# Fitting a nanobody to a RelE/StbE toxin

Greasy and charged side chains lie close together at this site, so a binder must cover the first kind without stranding the second away from water. The target is a bacterial type II toxin-antitoxin mRNA interferase of the RelE/StbE family, and the site spans helices and a strand near its N-terminus. The binder is a nanobody, with variable loops CDR1, CDR2 and CDR3. Nothing here has been made or assayed: all structures and effects on binding are computed predictions.

Target sequence: MQARWLRKALRNLEQAHDYIAKDDPEAAIRTALKIQVAVEQLVQFPLMGRVGRVKGTRELVIANTPYFVVYRLKDNTVEILRVLHTSRRYPD

Starting nanobody: QVQLVESGGGLVQPRGSLRLSCAASGFTSDIFFISWYRQAPGKEREMVSTILISSGGTNYSDSVKGRFTISRDNAKNTVYLHMNSLKPEDTAVYYCNAVIDEDSPWGQGTQVTVSS

Backbone model:
């Protein structure tokens, strides 16, 4: 199983980092790394996330952050679709 | 496309030092972070250290904090892992990984062996 980050998910990660970094650069780095570590865990345990709100997706809440990852399993690949703050409207 | 080549592994005595290099070719401005991982025989691959390319921010696993330093050469597309105070439990294949748009390439790995 391998991970593939789609463009929108990488853009989400960058935006989350930059938002936090305005007030706390070290927290921004720690948050980005927690998300990265969680994605590596998904490669090993692809079903650890819950069934997602959008058909065909799954969601994983990132421990000790206000973020969750939206992903799907496709052809032995964990595809990372979104990185979203829990307060953000989704799927809208 | 981006390709990564690790180098600098070898056999070293306990408490010794090594510098690993991760050279990126085909480098794009879309690389978000570069990480070092390691995998010892019979164990899962584990993250060692990460550098965020835009900010230069770094992080380390607890097992290497204070002994290892990750850095980037601004003039080259190369990330280094400076390993000091090496222990037998640091013995592993060391891999670099880059996260970029729609790709997460890995290098082929470089063996580090710390003899007892």
């Amino acid at each position: 199983m391998q991970a593939r980050w789609l463009r929108k998910a990488l853009r989400n990660l960058e935006q989350a980092h930059d938002y936090i970094a305005k007030d706390d650069p070290e927290a921004a780095i720690r948050t980005a790394l927690k998300i990265q570590v969680a994605v590596e865990q998904l490669v090993q345990f692809p079903l650890m996330g819950r069934v997602g709100r959008v058909k065909g997706t799954r969601e994983l809440v990132i421990a000790n952050t206000p973020y969750f990852v939206v992903y799907r399993l496709k052809d032995n690949t964990v595809e990372i679709l979104r990185v979203l703050h829990t307060s953000r409207r989704y799927p809208d | 496309q981006v390709q990564l080549v690790e180098s600098g592994g070898g056999l070293v005595q306990p408490r010794g030092s090594l510098r690993l290099s991760c050279a990126a070719s085909g480098f794009t401005s879309d690389i978000f972070f570069i990480s070092w991982y390691r995998q010892a025989p019979g164990k899962e691959r584990e993250m060692v250290s990460t550098i965020l390319i835009s900010s230069g921010g770094t992080n380390y696993s607890d097992s290497v904090k204070g002994r290892f330093t990750i850095s980037r050469d601004n003039a080259k597309n190369t990330v280094y892992l400076h390993m000091n105070s090496l222990k037998p439990e640091d013995t592993a294949v060391y891999y670099c990984n880059a996260v970029i748009d729609e790709d997460s390439p890995w290098g082929q790995g470089t063996q580090v062996t710390v003899s007892s």

Residues are numbered sequentially along each chain, not by an antibody scheme. Each round makes one change to the nanobody and is compared with the running best.

## CDR2 and the target's helices

Round 1 tries Gly57→Leu, where the glycine only grazes the target's Ile29. The change is predicted to be deleterious and is dropped. No reliable binding pose emerges, so the cause is uncertain, though leucine may be too long for this spot.

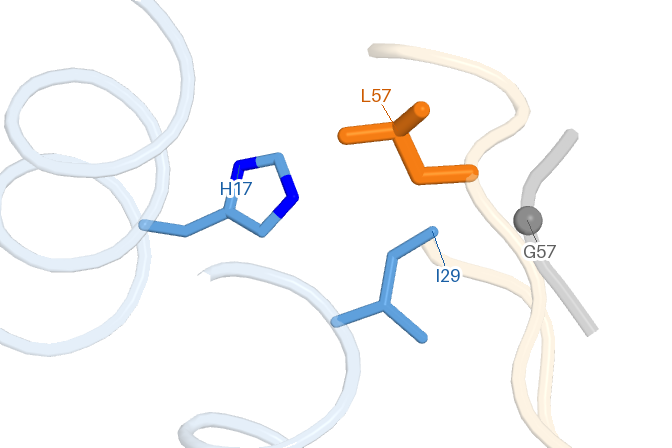
Gly57→Leu near target His17 and Ile29, with the old side chain gray, the new one orange and target residues blue. Here and below, any dashes link polar atoms that lie close in one sampled model; some don't hold up in repeat predictions, and the text doesn't count them.

Round 2 makes Leu52→Ile, replacing a leucine that rests against the target's His17, Ile29 and Leu33. This is predicted to be beneficial, and it becomes the running best. Isoleucine keeps Ile29 and Leu33 but leaves His17, while the binder's Glu102 loses a backbone hydrogen bond with target Arg4. With no contact gained, the advantage may lie in shape, since isoleucine branches closer to the backbone.

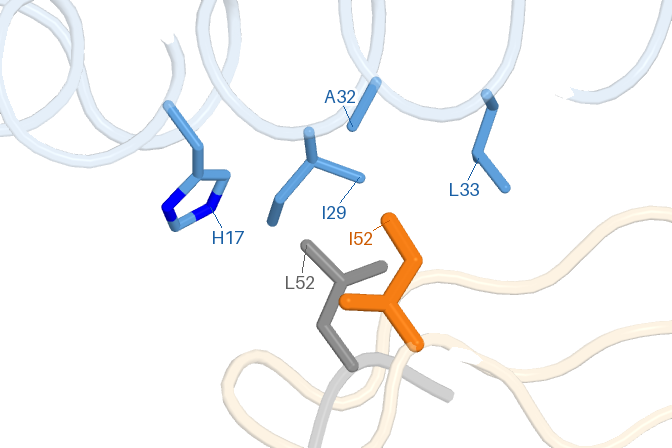
Leu52→Ile among target His17, Ile29, Ala32 and Leu33.

## CDR3 and the target's N-terminal segment

The binder's Asp101 lies against target Arg7, forming a salt bridge and a hydrogen bond to its backbone. In round 3, Asp101→Glu is predicted to be neutral and is not kept. Glutamate still touches Arg7 but loses both polar interactions. A new contact between binder Phe33 and target Leu33 may offset that loss.

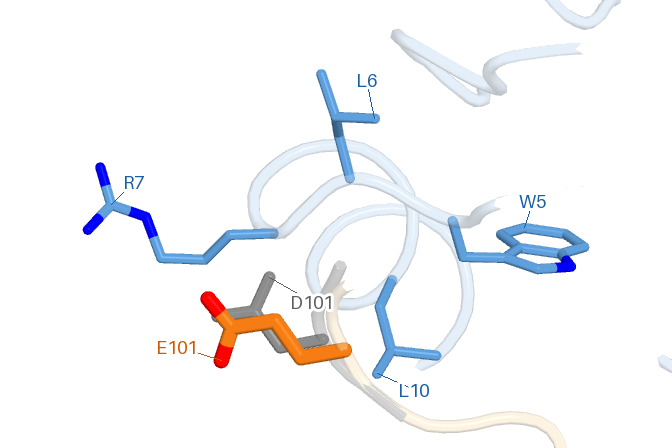
Asp101→Glu beside target Trp5, Leu6, Arg7 and Leu10.

Round 4 brings Asp103→Leu, at a residue in only faint contact with the target's Arg4 and Trp5. The change is predicted to be strongly beneficial and joins the running best. Leucine settles against target Gln2 and Arg4, plausibly covering the nonpolar stretches of their side chains. The wider interface shifts too: binder Phe33 trades target Leu13 for Leu33, binder Asn97 replaces Ser35 as the hydrogen-bond partner of target Gln36, and binder Val99 reaches that same glutamine.

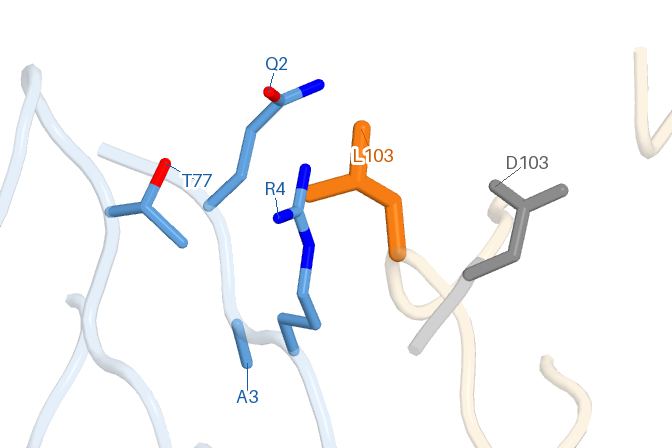
Asp103→Leu near target Gln2, Ala3, Arg4 and Thr77.

In round 5, Ile100→Ala shortens a side chain that just brushes the target's Trp5 and Leu10. It is predicted to be strongly deleterious, so isoleucine stays. Alanine is equally peripheral, and binder Ser35 regains its bond to target Gln36, but the binder's Val99, Asp101 and Leu103 lose contact with target Gln36, Leu10 and Gln2, respectively. Ile100 may therefore support the shape of CDR3.

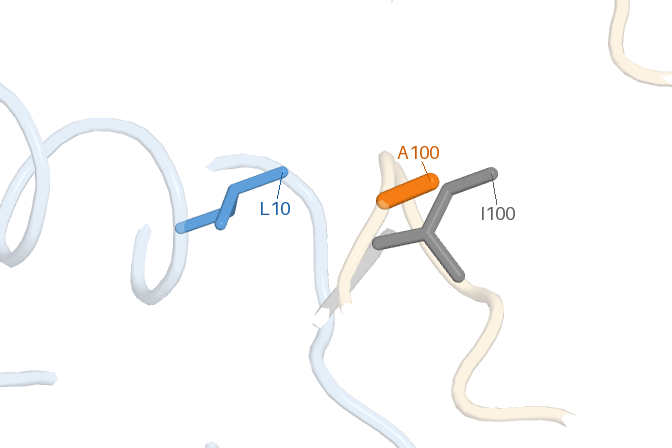
Ile100→Ala near target Leu10.

## Around the rim of the helical face

Round 6 tests Ser35→Tyr in CDR1, where the serine makes scant contact with target Leu33. The substitution is predicted to be highly deleterious and is discarded. The complex cannot be modelled with confidence; perhaps there is no room for an aromatic ring.

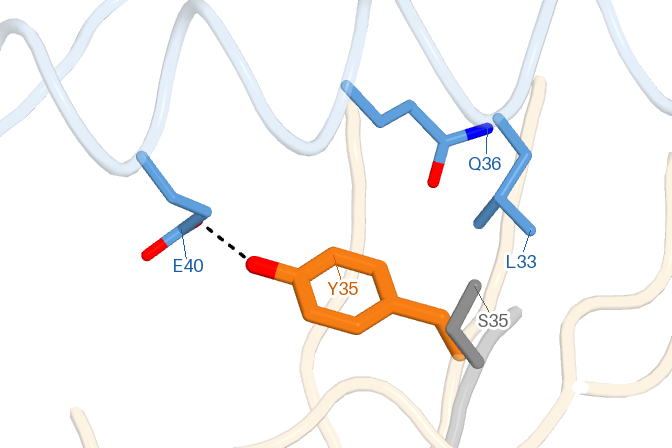
Ser35→Tyr near target Leu33, Gln36 and Glu40.

Round 7, Glu102→Asn, alters a CDR3 residue whose backbone hydrogen-bonds to that of target Trp5. It is predicted to be deleterious, and glutamate is retained. Asparagine preserves the backbone bond and adds a hydrogen bond to target Arg4, while binder Ser104 stops packing against target Ala3. Removing a negative charge near arginine may cost more than the new bond repays.

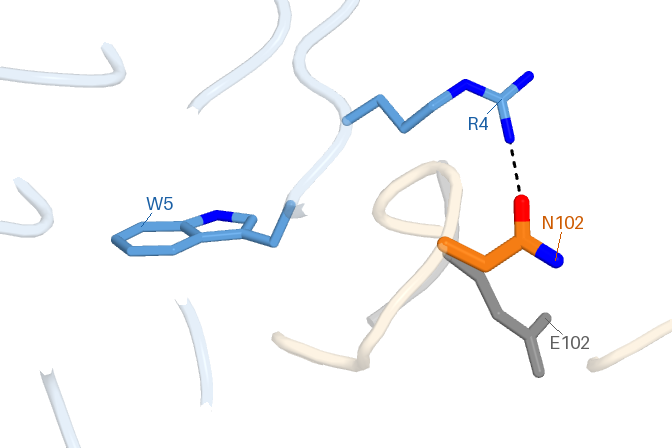
Glu102→Asn beside target Arg4 and Trp5.

Round 8 makes Gly57→Val in CDR2, with the glycine still at the fringe of target Ile29. This change is predicted to be strongly beneficial and is carried forward. Valine itself hardly touches Ile29, but binder Thr50 now packs against it. Meanwhile, binder Glu102 and Ser104 lose their backbone bonds to target Trp5 and Ala3, and Ser104 loses its packing on Ala3. The contacts do not readily explain so large a gain. A compact, branched residue may steady CDR2 where the longer leucine does not fit.

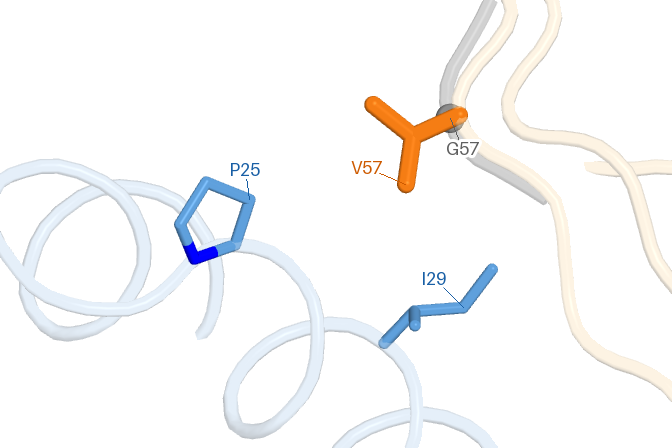
Gly57→Val near target Pro25 and Ile29.

## CDR3 and CDR2 on either side of the site

Round 9 applies Asp101→Glu to the updated design, in which the aspartate contacts target Arg7 and Leu10 and forms a salt bridge with the arginine. Here the change is predicted to be strongly deleterious, and it is set aside. Glutamate keeps the Arg7 contact and salt bridge but loses Leu10. The shorter acid seems to suit this arrangement better, although round 3 shows that the preference depends on the surrounding design.

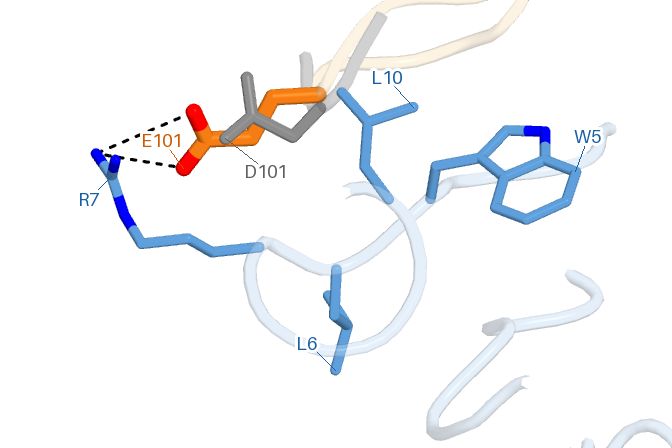
Asp101→Glu with target Trp5, Leu6, Arg7 and Leu10.

The binder's Ile52 now touches only Ile29 on the target, and round 10 tries Ile52→Phe. The result is predicted to be severely deleterious, leaving the running best unchanged. No trustworthy pose is found, and one possible reason is that the rigid ring is too bulky to lie against the helices.

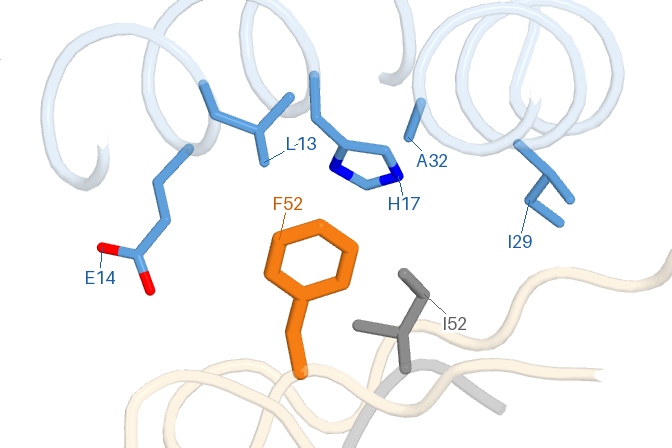
Ile52→Phe among target Leu13, Glu14, His17, Ile29 and Ala32.

Round 11 revisits Glu102→Asn, now that the glutamate only skims target Trp5. It is predicted to be strongly deleterious and is rejected. Yet asparagine hydrogen-bonds to target Arg4 and restores the backbone bond with Trp5. Binder Ser104 bonds to target Ala3 again, binder Tyr37 bonds to target Gln36, and binder Ile52 reaches target His17. These gains do not explain the outcome; as in round 7, the lost charge may matter more.

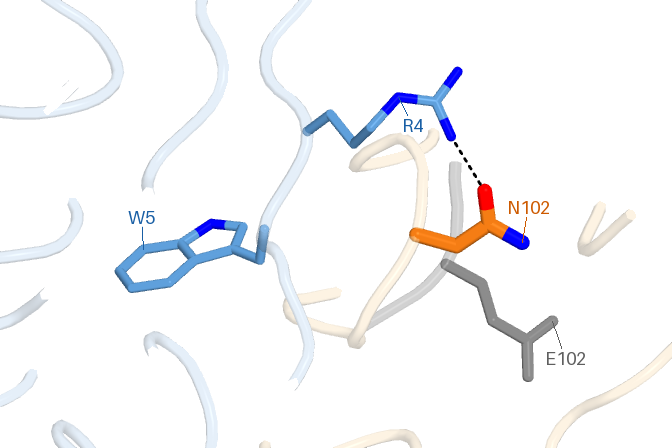
Glu102→Asn with target Arg4 and Trp5.

In round 12, Ile52→Leu puts the original residue in place of the isoleucine lying on target Ile29. The reversal is predicted to be strongly deleterious, so Ile52 remains. Leucine contacts target His17 and gives up Ile29. Together with rounds 2 and 10, this suggests that the position needs isoleucine's particular shape, beyond mere hydrophobicity.

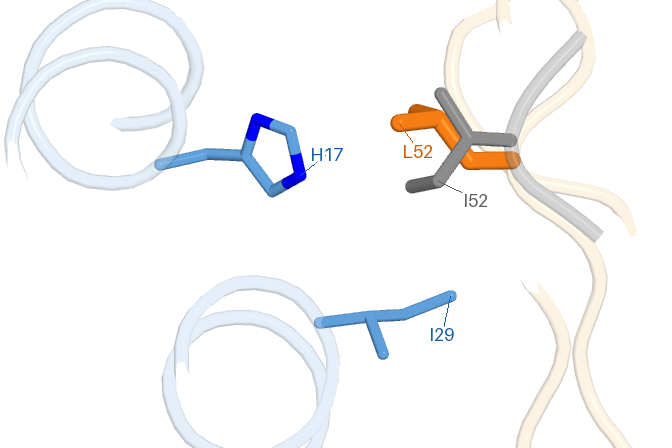
Ile52→Leu near target His17 and Ile29.

## CDR3 and CDR1 across the strand and helices

Round 13 makes Val99→Leu, where the valine contacts the target's Trp5 and Gln36. This is predicted to be highly deleterious and is not adopted. Leucine keeps Trp5 but exchanges Gln36 for Leu10. Binder Ile52 gains target His17 and binder Glu102 regains its backbone bond with Trp5, but the binder's Phe32, Phe33 and Asn59 lose target Leu10, Ala32 and Leu33, respectively. The extra carbon may push neighboring residues out of place.

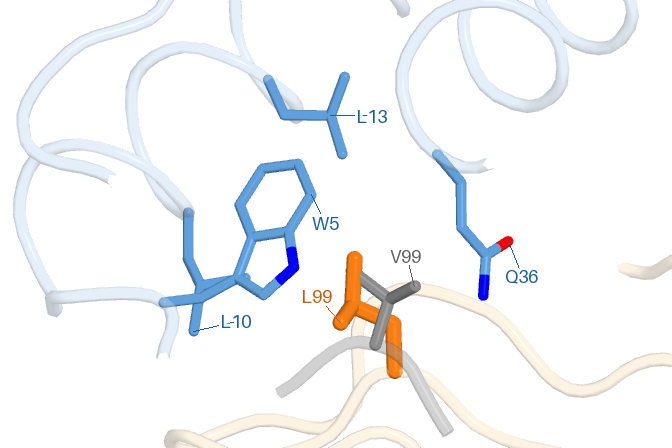
Val99→Leu among target Trp5, Leu10, Leu13 and Gln36.

The binder's Leu103 rests on target Gln2 when round 14 introduces Leu103→Asp. The change is predicted to be strongly deleterious, and leucine stays. With no dependable pose there are no new contacts to inspect, but the result agrees with round 4: nonpolar bulk appears to serve here better than a short acid, despite the nearby target Arg4.

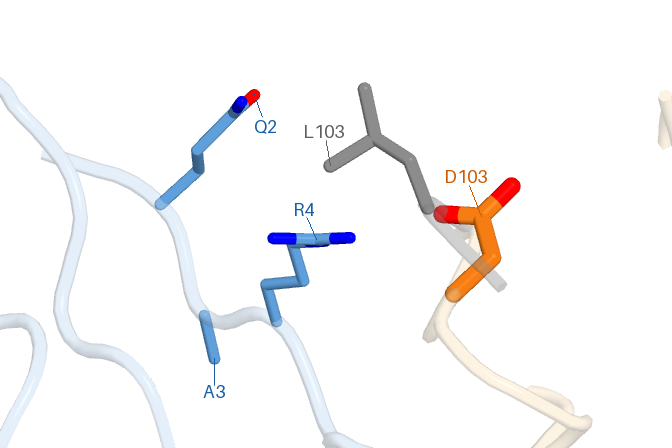
Leu103→Asp near target Gln2, Ala3 and Arg4.

Round 15 repeats Ile100→Ala, with the isoleucine still marginal to target Trp5 and Leu10. Once more it is predicted to be strongly deleterious and is dropped. Alanine stays marginal, and the only contact lost is between binder Phe33 and target Ala32. That seems too little to account for the effect, again suggesting a structural role for Ile100.

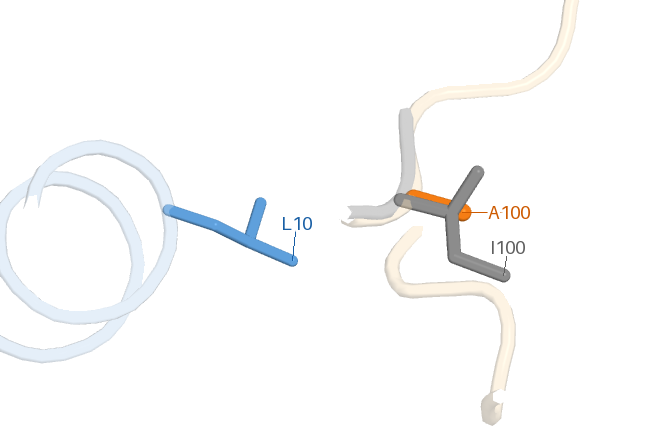
Ile100→Ala beside target Leu10.

Round 16 tries Phe32→Met in CDR1, where the ring spreads across the target's Leu10, Leu13, Glu14 and His17. The change is predicted to be severely deleterious, and phenylalanine is kept. The variant has no convincing pose. A narrow, flexible methionine probably cannot replace a broad ring along this helix.

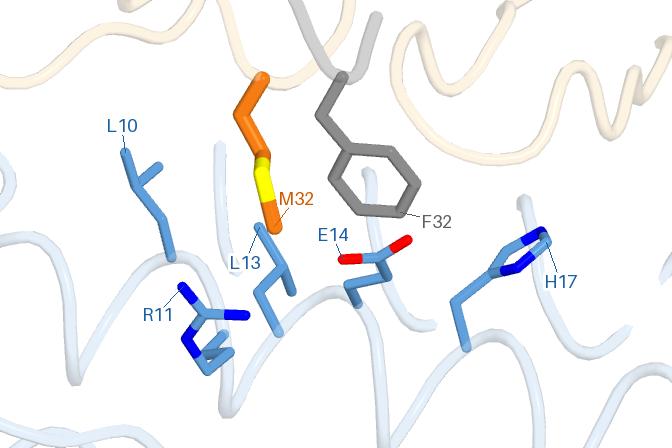
Phe32→Met among target Leu10, Arg11, Leu13, Glu14 and His17.

## What this target wants from a binder

The overall best design carries Leu52→Ile, Gly57→Val and Asp103→Leu. It is predicted to bind far better than the starting nanobody, and its interface is modelled with confidence.

Final nanobody: QVQLVESGGGLVQPRGSLRLSCAASGFTSDIFFISWYRQAPGKEREMVSTIIISSGVTNYSDSVKGRFTISRDNAKNTVYLHMNSLKPEDTAVYYCNAVIDELSPWGQGTQVTVSS

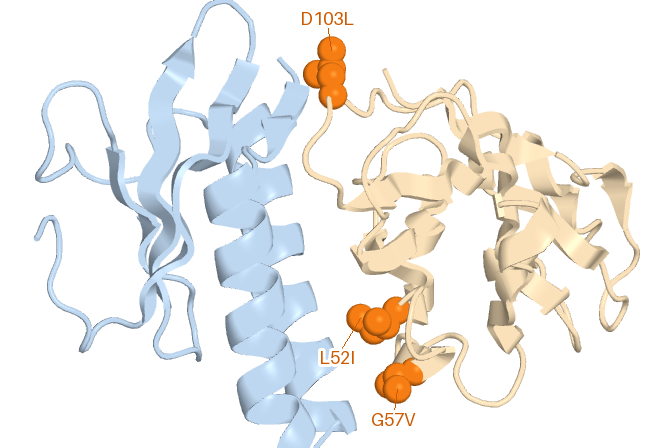
The whole final complex, with the target pale blue, the binder pale orange and side chains that differ from the start as orange spheres.

On the helices, the predictions favor closely fitted nonpolar surfaces. The binder's aromatic Phe32 covers target Leu10, Leu13, Glu14 and His17, and its Phe33 covers target Ala32, Leu33 and Gln36. The binder's Met47, Thr50, Ile52 and Asn59 gather around target Ile29 and Leu33, and its Trp106 meets target Glu40. Of these, only positions 32 and 52 are probed directly. In CDR2, the preferred side chains branch near the backbone: isoleucine at 52 and valine at 57.

In CDR3, the predictions favor a compact Val99 against target Trp5 and Gln36, a short acid at 101 for target Arg7, and a nonpolar Leu103 against target Gln2. Binder Asn97, never varied, supplies a hydrogen bond to target Gln36. Binder Ile100 and Glu102 are worth keeping even though they make little contact.

The predictions disfavor bulky rings at binder positions 35 and 52, leucine at 52, 57 or 99, methionine at 32, alanine at 100 and aspartate at 103. They also warn against giving up the charge at 102 for extra hydrogen bonds: on this target, added contacts do not reliably mean better predicted binding.